The target is a PilZ domain protein from an unclassified Candidatus Hydrogenedentes organism.

Target sequence: MSGYREKRGQIRSVVPMRVEVRLESGVLVEGRAANISMNGLFFLTEFSLPLGCGVRVYLTHEDRPNEHIVCSGKVSRLGDWGIAIAFDQINPAHMEILYRYIRYNGASASR

Starting binder sequence: MSIEAILRELERIIKEIPAKSREYKRAGMMLLRHAQESKDDDEKRDIIRIIIRLLRQYRREQRQ

The two are predicted to dock like this:
């Protein structure tokens, strides 16, 4: 599935990303991204996290396992099959990389 | 304000980022180049929003 444009022109796309979410307590929650934008993501997981809790997010494209995208954020919504996270900060070195994954919907996987 | 006028203003702001803030300056310049090279106005607008987000994030870190 290719990305789609939200009401305000923000691209959301389905990108093959593994998601690791770490709390200050050291708790780790893993899942797969269902959709992602520059403002946040929704990821599929069996676990729950407290609404509003601060988190550090590590994203890894399946085709680039040694390249991580690091963000900070907060749990913004709890769903039946996953968790939405609103990003607060994206590592500046990773912003272009994340945008390229979202814009190309993983089409650049051969690189 | 036109897309091109906005990009010129953002270029000026990014070039003023001090060399010690290397990651922010480099990220801003890379995003700017991507927007300037794009032929898709929606993509240019997307990248402009990302640059603005980068600059807001930069300013917050300067206040800490």
């Amino acid at each position: 599935m290719s990305g789609y444009r939200e009401k305000r022109g923000q691209i959301r796309s389905v990108v093959p990303m593994r998601v690791e979410v770490r709390l200050e307590s050291g708790v780790l929650v893993e899942g797969r991204a269902a959709n992602i934008s520059m403002n946040g993501l929704f990821f599929l997981t069996e676990f729950s996290l407290p609404l509003g809790c601060g988190v550090r997010v590590y994203l890894t494209h399946e085709d680039r396992p040694n390249e991580h995208i690091v963000c900070s954020g907060k749990v913004s919504r709890l769903g039946d099959w996953g968790i939405a996270i609103a990003f607060d900060q994206i590592n500046p070195a990773h912003m272009e990389i994340l945008y390229r994954y979202i814009r190309y919907n993983g089409a650049s996987a051969s690189r | 304000m036109s897309i091109e006028a906005i990009l010129r203003e953002l270029e000026r702001i990014i070039k003023e980022i001090p060399a010690k803030s290397r990651e922010y300056k480099r990220a801003g310049m890379m995003l700017l180049r991507h927007a300037q090279e794009s032929k898709d106005d929606d993509e240019k607008r997307d990248i402009i929003r990302i640059i603005i987000r980068l600059l807001r994030q930069y300013r917050r870190e300067q206040r800490q």

All structures and effects below are computed, and none has been confirmed by experiment.

## Variant 1

Problem: If you tried H34D in the binder's second helix, what outcome would you anticipate?

Solution: Essentially no change in predicted binding. The binder's His34 hydrogen-bonds to target Glu96 and rests against Tyr99. Asp34 bonds to target Tyr99 and Tyr104 instead. The pose shifts, and binder Arg26 gains a salt bridge to target Glu96 while the third helix loses some contacts. The trade appears even, and the starting sequence remains the working design.

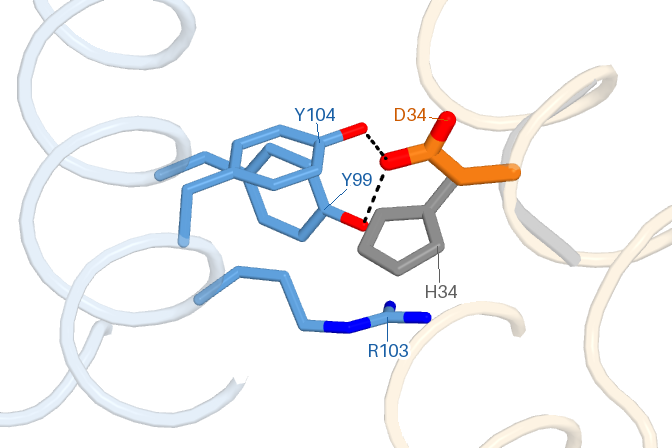
H34D near target Tyr99, Arg103 and Tyr104, with the old binder overlaid on the new pose; old side chains are gray, new ones orange and target residues blue. Here and below, any dashes link polar atoms that lie close in one sampled model; the text follows the consensus of the predictions, so the two can differ.

## Variant 2

Problem: Summarise the binding consequence of Y24F with I47A.

Solution: Greatly reduced predicted binding. Binder Tyr24 normally lies against target Pro92, and binder Ile47 against target Tyr99. The variant removes a hydroxyl from one and most of the side chain from the other, and it cannot be docked reliably. Either substitution could be responsible.

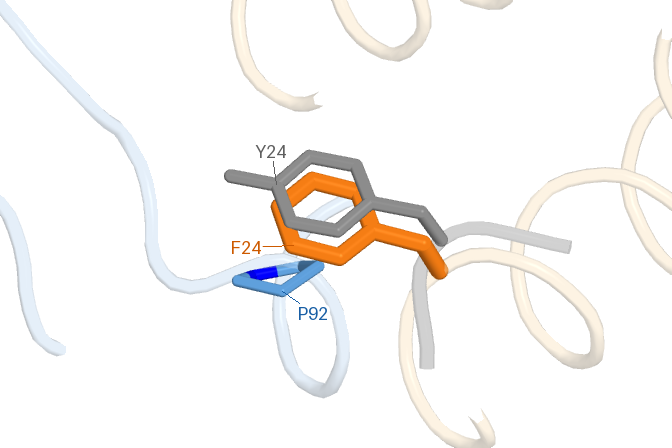
Y24F beside target Pro92.

## Variant 3

Problem: Can E23A be regarded as beneficial for engaging the target?

Solution: Yes, it is predicted to be beneficial. Glu23, in the binder's second helix, only grazes target Asn91 and Pro92, and Ala23 still grazes Pro92. Elsewhere, binder His34 reaches target Arg100, and binder Glu43 hydrogen-bonds to target Tyr104. A small, uncharged residue may settle more easily beside the proline ring. E23A enters the working design.

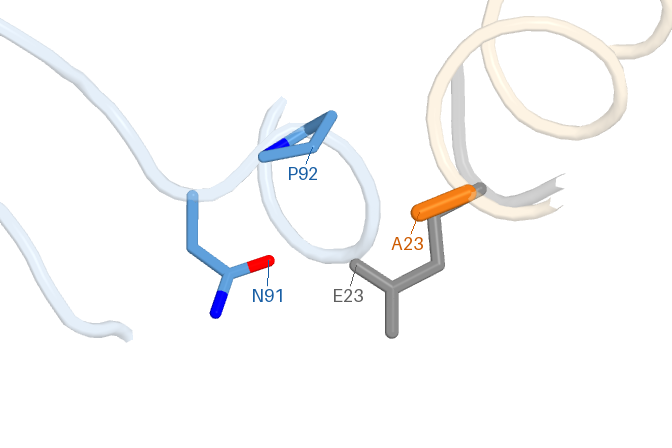
E23A beside target Asn91 and Pro92.

## Variant 4

Problem: With Ala23 in place, is H34D an upgrade or a downgrade?

Solution: A predicted downgrade. Binder residue 34 gives up target Glu96 and Arg100 for a hydrogen bond to Tyr99 and a salt bridge to Arg103. Binder Asp40 loses its own bridge to that arginine, so the new pairing may only replace an old one. His34 stays.

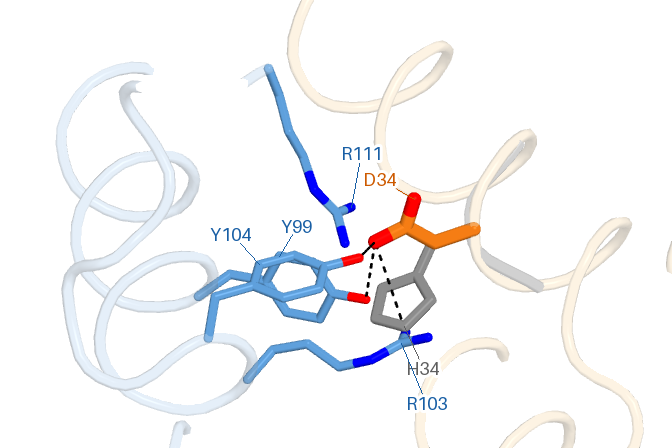
H34D near target Tyr99, Arg103 and Tyr104, with the old binder overlaid on the new pose.

## Variant 5

Problem: If D42Y, E43I and I47L were made in the third helix, would the binder be stronger or weaker?

Solution: Weaker, by prediction. Binder Ile43 touches target Arg103 but cannot reproduce Glu43's hydrogen bond to target Tyr104. The binder's Tyr42 finds no lasting partner, its Leu47 keeps the contact with target Tyr99, and its Asp40 loses the bridge to Arg103. Removing two acids near a basic patch is a plausible cause.

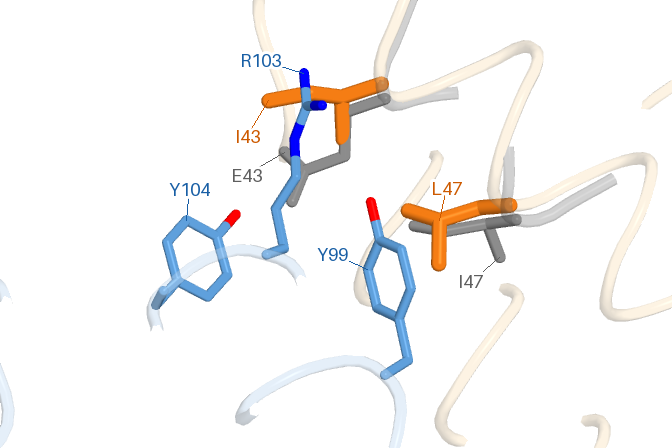
E43I and I47L near target Tyr99, Arg103 and Tyr104.

## Variant 6

Problem: What's the likely effect of L31H, R49E and R60K?

Solution: A large predicted loss in binding, with no dependable pose. R49E should relieve repulsion from target Arg5. However, L31H makes the binder residue against target Glu96 more polar, and R60K alters a hydrogen-bond donor to the backbone of target Asp88. Their effects cannot be separated.

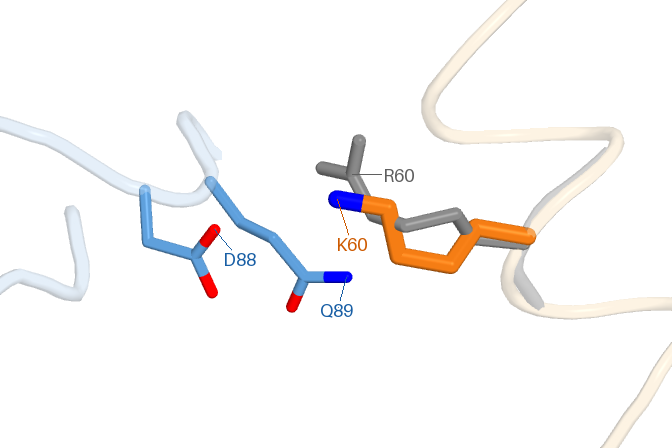
R60K near target Asp88 and Gln89, with the variant overlaid on the earlier pose.

## Variant 7

Problem: What would you anticipate from K15D in the binder's first helix?

Solution: Essentially no change in predicted binding. Neither lysine nor aspartate holds a contact with the target here, which probably explains why reversing the charge matters so little. Lys15 stays.

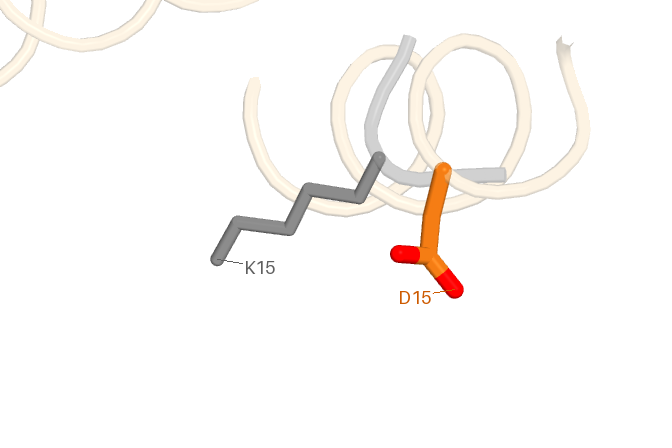
K15D, with no target residue close enough to draw.

## Variant 8

Problem: Summarise the binding consequence of M30Q, H34Y and D46W.

Solution: Reduced predicted binding. Binder Gln30 leans on target Glu96, and binder Tyr34 keeps the histidine's partners. Binder Trp46 covers target Ile11, Tyr99 and Ile102, but forfeits Asp46's salt bridge to Arg5 and hydrogen bond to Tyr99. Binder Asp40 also loses target Arg103. The added bulk may not repay these polar losses.

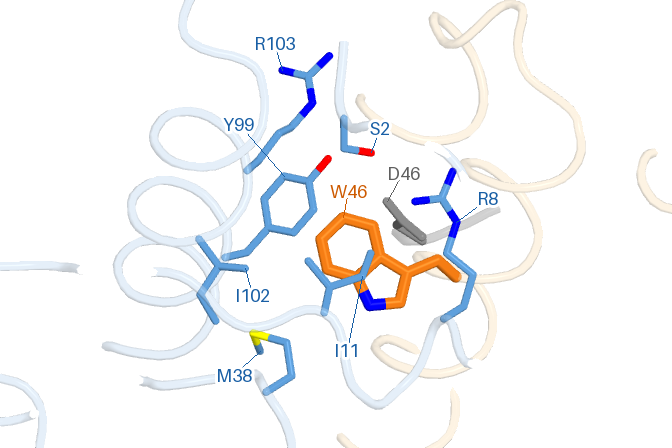
D46W among target residues including Ile11, Tyr99 and Ile102.

## Variant 9

Problem: Can A27F, M30I and R53K together be regarded as beneficial?

Solution: Yes, a benefit is predicted. Binder Ala27 touches only target Pro92, whereas Phe27 spreads across Met95, Glu96 and Tyr99. Binder Ile30 sits more firmly against Glu96 than methionine did. Binder Lys53 keeps contact with target Met95 but drops the arginine's hydrogen bonds to Asn39 and the Met38 backbone.

The pose shifts: binder Arg26 now forms a salt bridge with target Glu96, His34 lets go of it, and binder Leu31 moves onto target Tyr99. Broader coverage of the target helix may explain the gain, though no substitution is isolated. All three join the working design.

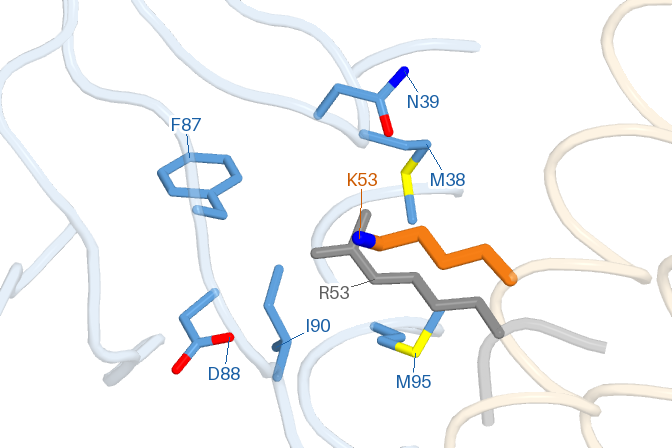
R53K near target Met38, Asn39, Ile90 and Met95.

## Variant 10

Problem: Is the variant with F27V, L31M and R60Q an upgrade or a downgrade?

Solution: A predicted downgrade. Binder Val27 reaches target Glu96 but no longer Met95 or Tyr99. Binder Met31 still meets Tyr99, and binder Gln60 adds a hydrogen bond to target Gln89. Losing the aromatic ring is the likeliest cost, although binder Ile50 also slips off Tyr99.

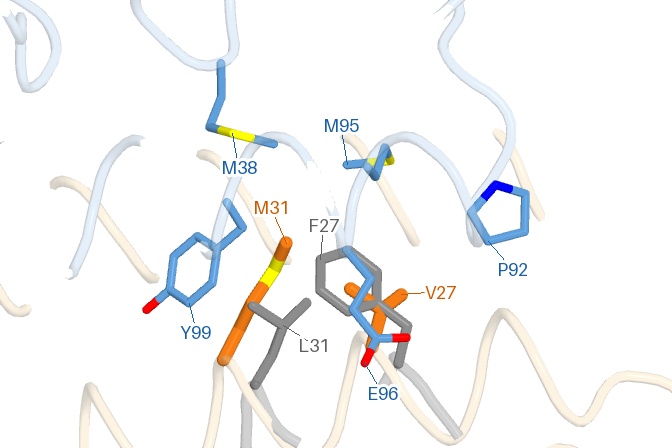
F27V and L31M near target Met95, Glu96 and Tyr99.

## Variant 11

Problem: Would R26Y, L54M and R60L make a stronger or weaker binder?

Solution: Much weaker, by prediction. Binder Tyr26 still touches target Glu96 but lacks the charge for a salt bridge. Binder Met54 keeps leucine's contact with target Met95, and binder Leu60 loses only a glancing contact with target Gln89. The missing bridge is the leading suspect.

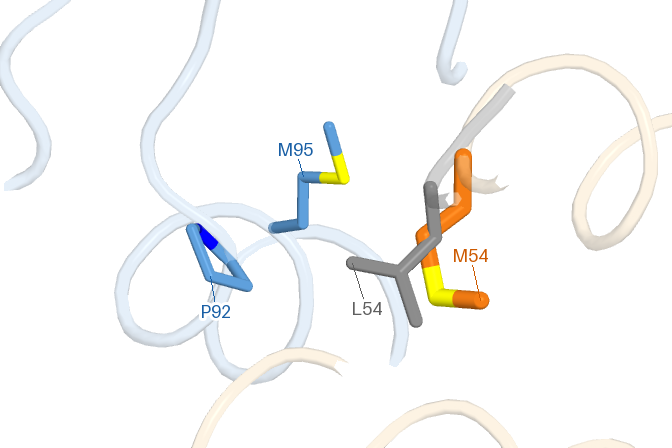
L54M near target Pro92 and Met95.

## Variant 12

Problem: What's the likely effect of I50V with K53Y?

Solution: A predicted loss in binding. The binder's Ile50 spans target Met38 and Tyr99, while the shorter valine reaches only Met38. Binder Tyr53 leaves target Met95 and merely brushes Asn39. Both substitutions thin the third helix's packing, so either may contribute.

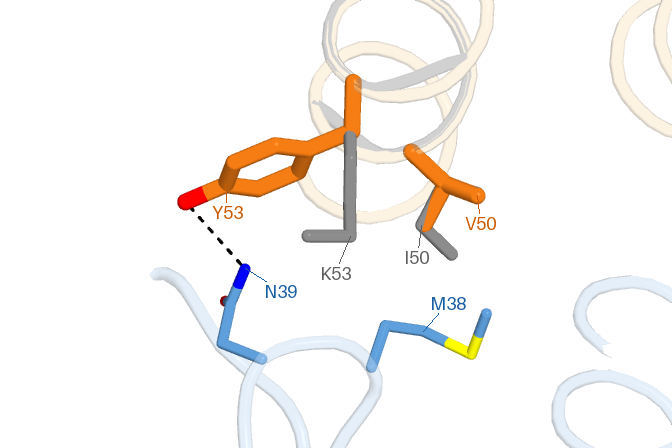
K53Y and I50V near target Met38 and Asn39, with the old binder overlaid on the new pose.

## Variant 13

Problem: If you tried R26I alone, what would you anticipate?

Solution: A steep decline in predicted binding, with no reliable placement of the binder. Isoleucine has neither the reach nor the charge that lets Arg26 pair with target Glu96. This lone substitution suggests that the working design depends heavily on that salt bridge.

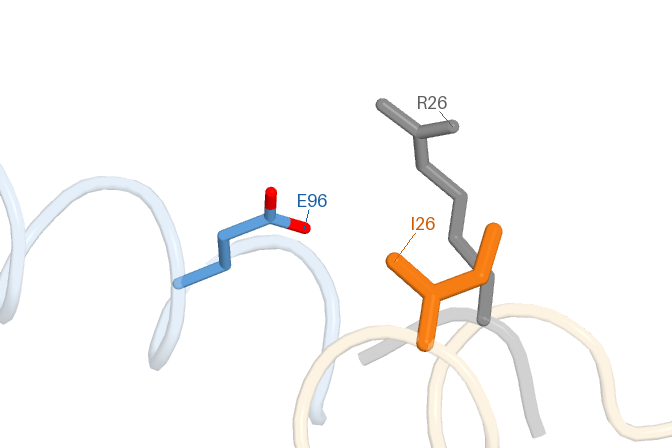
R26I beside target Glu96.

## Variant 14

Problem: Summarise the binding consequence of R26Y with Q57L.

Solution: Greatly reduced predicted binding. Binder Tyr26 holds no contact with the target, so the bridge to Glu96 is gone again. Binder Leu57 skims target Ile90 and Met95 but cannot make Gln57's hydrogen bond to the Ile90 backbone. The loss of Arg26 alone might account for the fall.

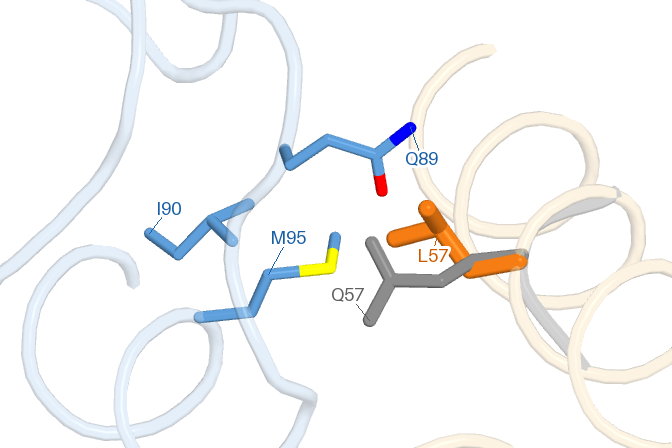
Q57L near target Gln89, Ile90 and Met95, with the old binder overlaid on the new pose.

## Variant 15

Problem: Can L31V with I50V be regarded as beneficial?

Solution: No, it is predicted to be detrimental. Binder Val31 still touches target Tyr99, but binder Val50 again keeps only target Met38. Both variants containing Val50 fare worse, hinting that reaching Tyr99 matters, although neither tests it alone.

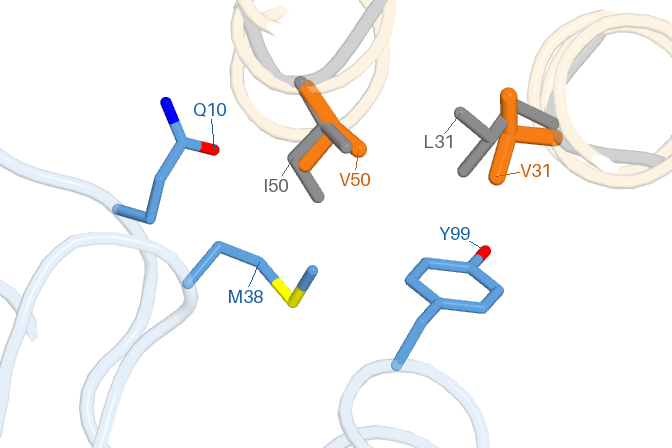
I50V and L31V near target Met38 and Tyr99, with the old binder overlaid on the new pose.

## Variant 16

Problem: Is H34D with E43D an upgrade or a downgrade?

Solution: A predicted upgrade. Binder Asp34 keeps the histidine's hydrogen bond to target Tyr99, adds one to Tyr104 and forms a salt bridge with Arg103. Binder Asp43 preserves the glutamate's bridge to that arginine, and binder Lys53 gains a hydrogen bond to target Asn39.

Unlike in Variants 1 and 4, His34 has no bond to target Glu96 left to lose, which may explain the different result. E43D could also contribute. Both enter the working design.

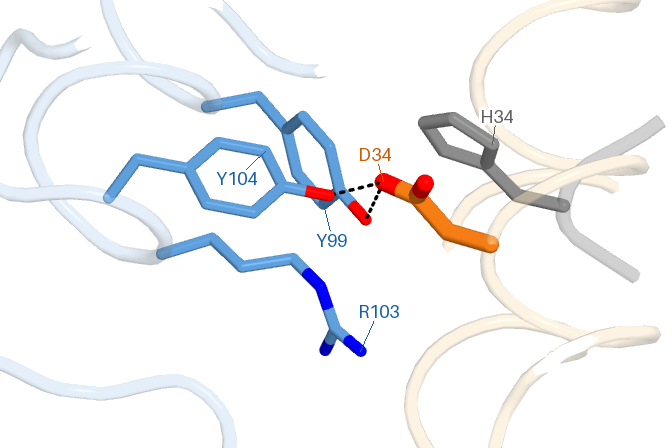
H34D near target Tyr99, Arg103 and Tyr104.

## Variant 17

Problem: Would R33W with Q57A make a stronger or weaker binder?

Solution: Weaker, by prediction. Binder position 33 has no lasting target contact with either side chain. Binder Ala57 loses both the contact with target Gln89 and the hydrogen bond to the Ile90 backbone, and the pose shifts. Q57A is therefore the more probable cause.

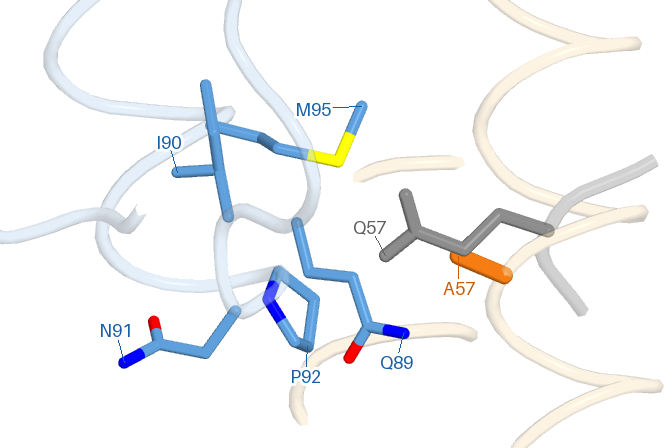
Q57A near target Gln89 and Ile90.

## Variant 18

Problem: What's the likely effect of E9A with E11Q?

Solution: No real change is predicted. Both positions lie in the binder's first helix and stay clear of the target, so removing their charges apparently matters little. Neither substitution is kept.

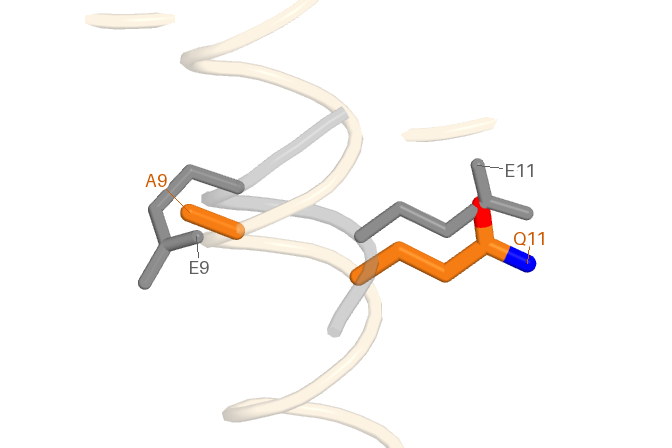
E9A and E11Q, with no target residue close enough to draw.

## Variant 19

Problem: What would you anticipate from L54E in the binder's third helix?

Solution: A decline in predicted binding. Glu54 still touches target Met95, but puts a charge against a hydrophobic side chain, which is probably unfavorable. Binder Lys53 also loses its contact with Met95. Leu54 stays.

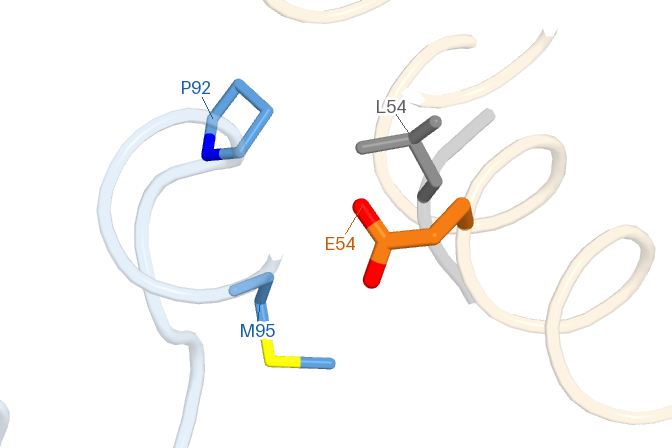
L54E near target Pro92 and Met95.

## The resulting design

Variant 16 is the best overall, carrying E23A, A27F, M30I, H34D, E43D and R53K. It is predicted to bind far better than the starting design, with a confidently modelled interface.

Final binder sequence: MSIEAILRELERIIKEIPAKSRAYKRFGMILLRDAQESKDDDDKRDIIRIIIKLLRQYRREQRQ

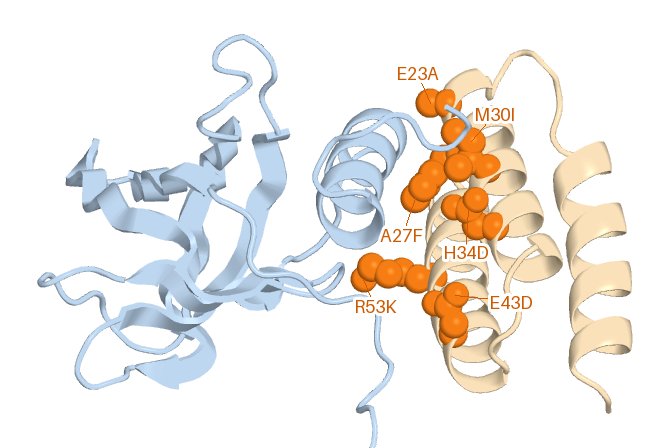
The final complex, with the target pale blue, the binder pale orange and side chains that differ from the start as orange spheres.

## What the target wants

The predictions favor a nonpolar core contributed by the binder's second and third helices. Aromatic Phe27 spans target Met95, Glu96 and Tyr99, flanked by the binder's Ile30 and Leu31. Binder Ile50 reaches target Met38 and Tyr99, and binder Leu54 covers Met95. Beside target Pro92, a small residue is favored at binder position 23, next to Tyr24.

Around this core, the predictions favor matched polar partners. Binder Arg26, pairing with target Glu96, has the clearest support. Acids at binder positions 34 and 43 suit target Arg103, though Asp34 appears in an improved design only after the pose shift and alongside Asp43. Binder Gln57 bonds to the target's Ile90 backbone, and binder Lys53 to target Asn39.

The predictions disfavor replacing Arg26 with an uncharged residue or putting an acid at binder position 54. Variants that shrink binder residue 27 or 50, or remove Gln57's amide, also fare worse, though always with other substitutions present. The charge changes tried in the first helix offer no predicted gain.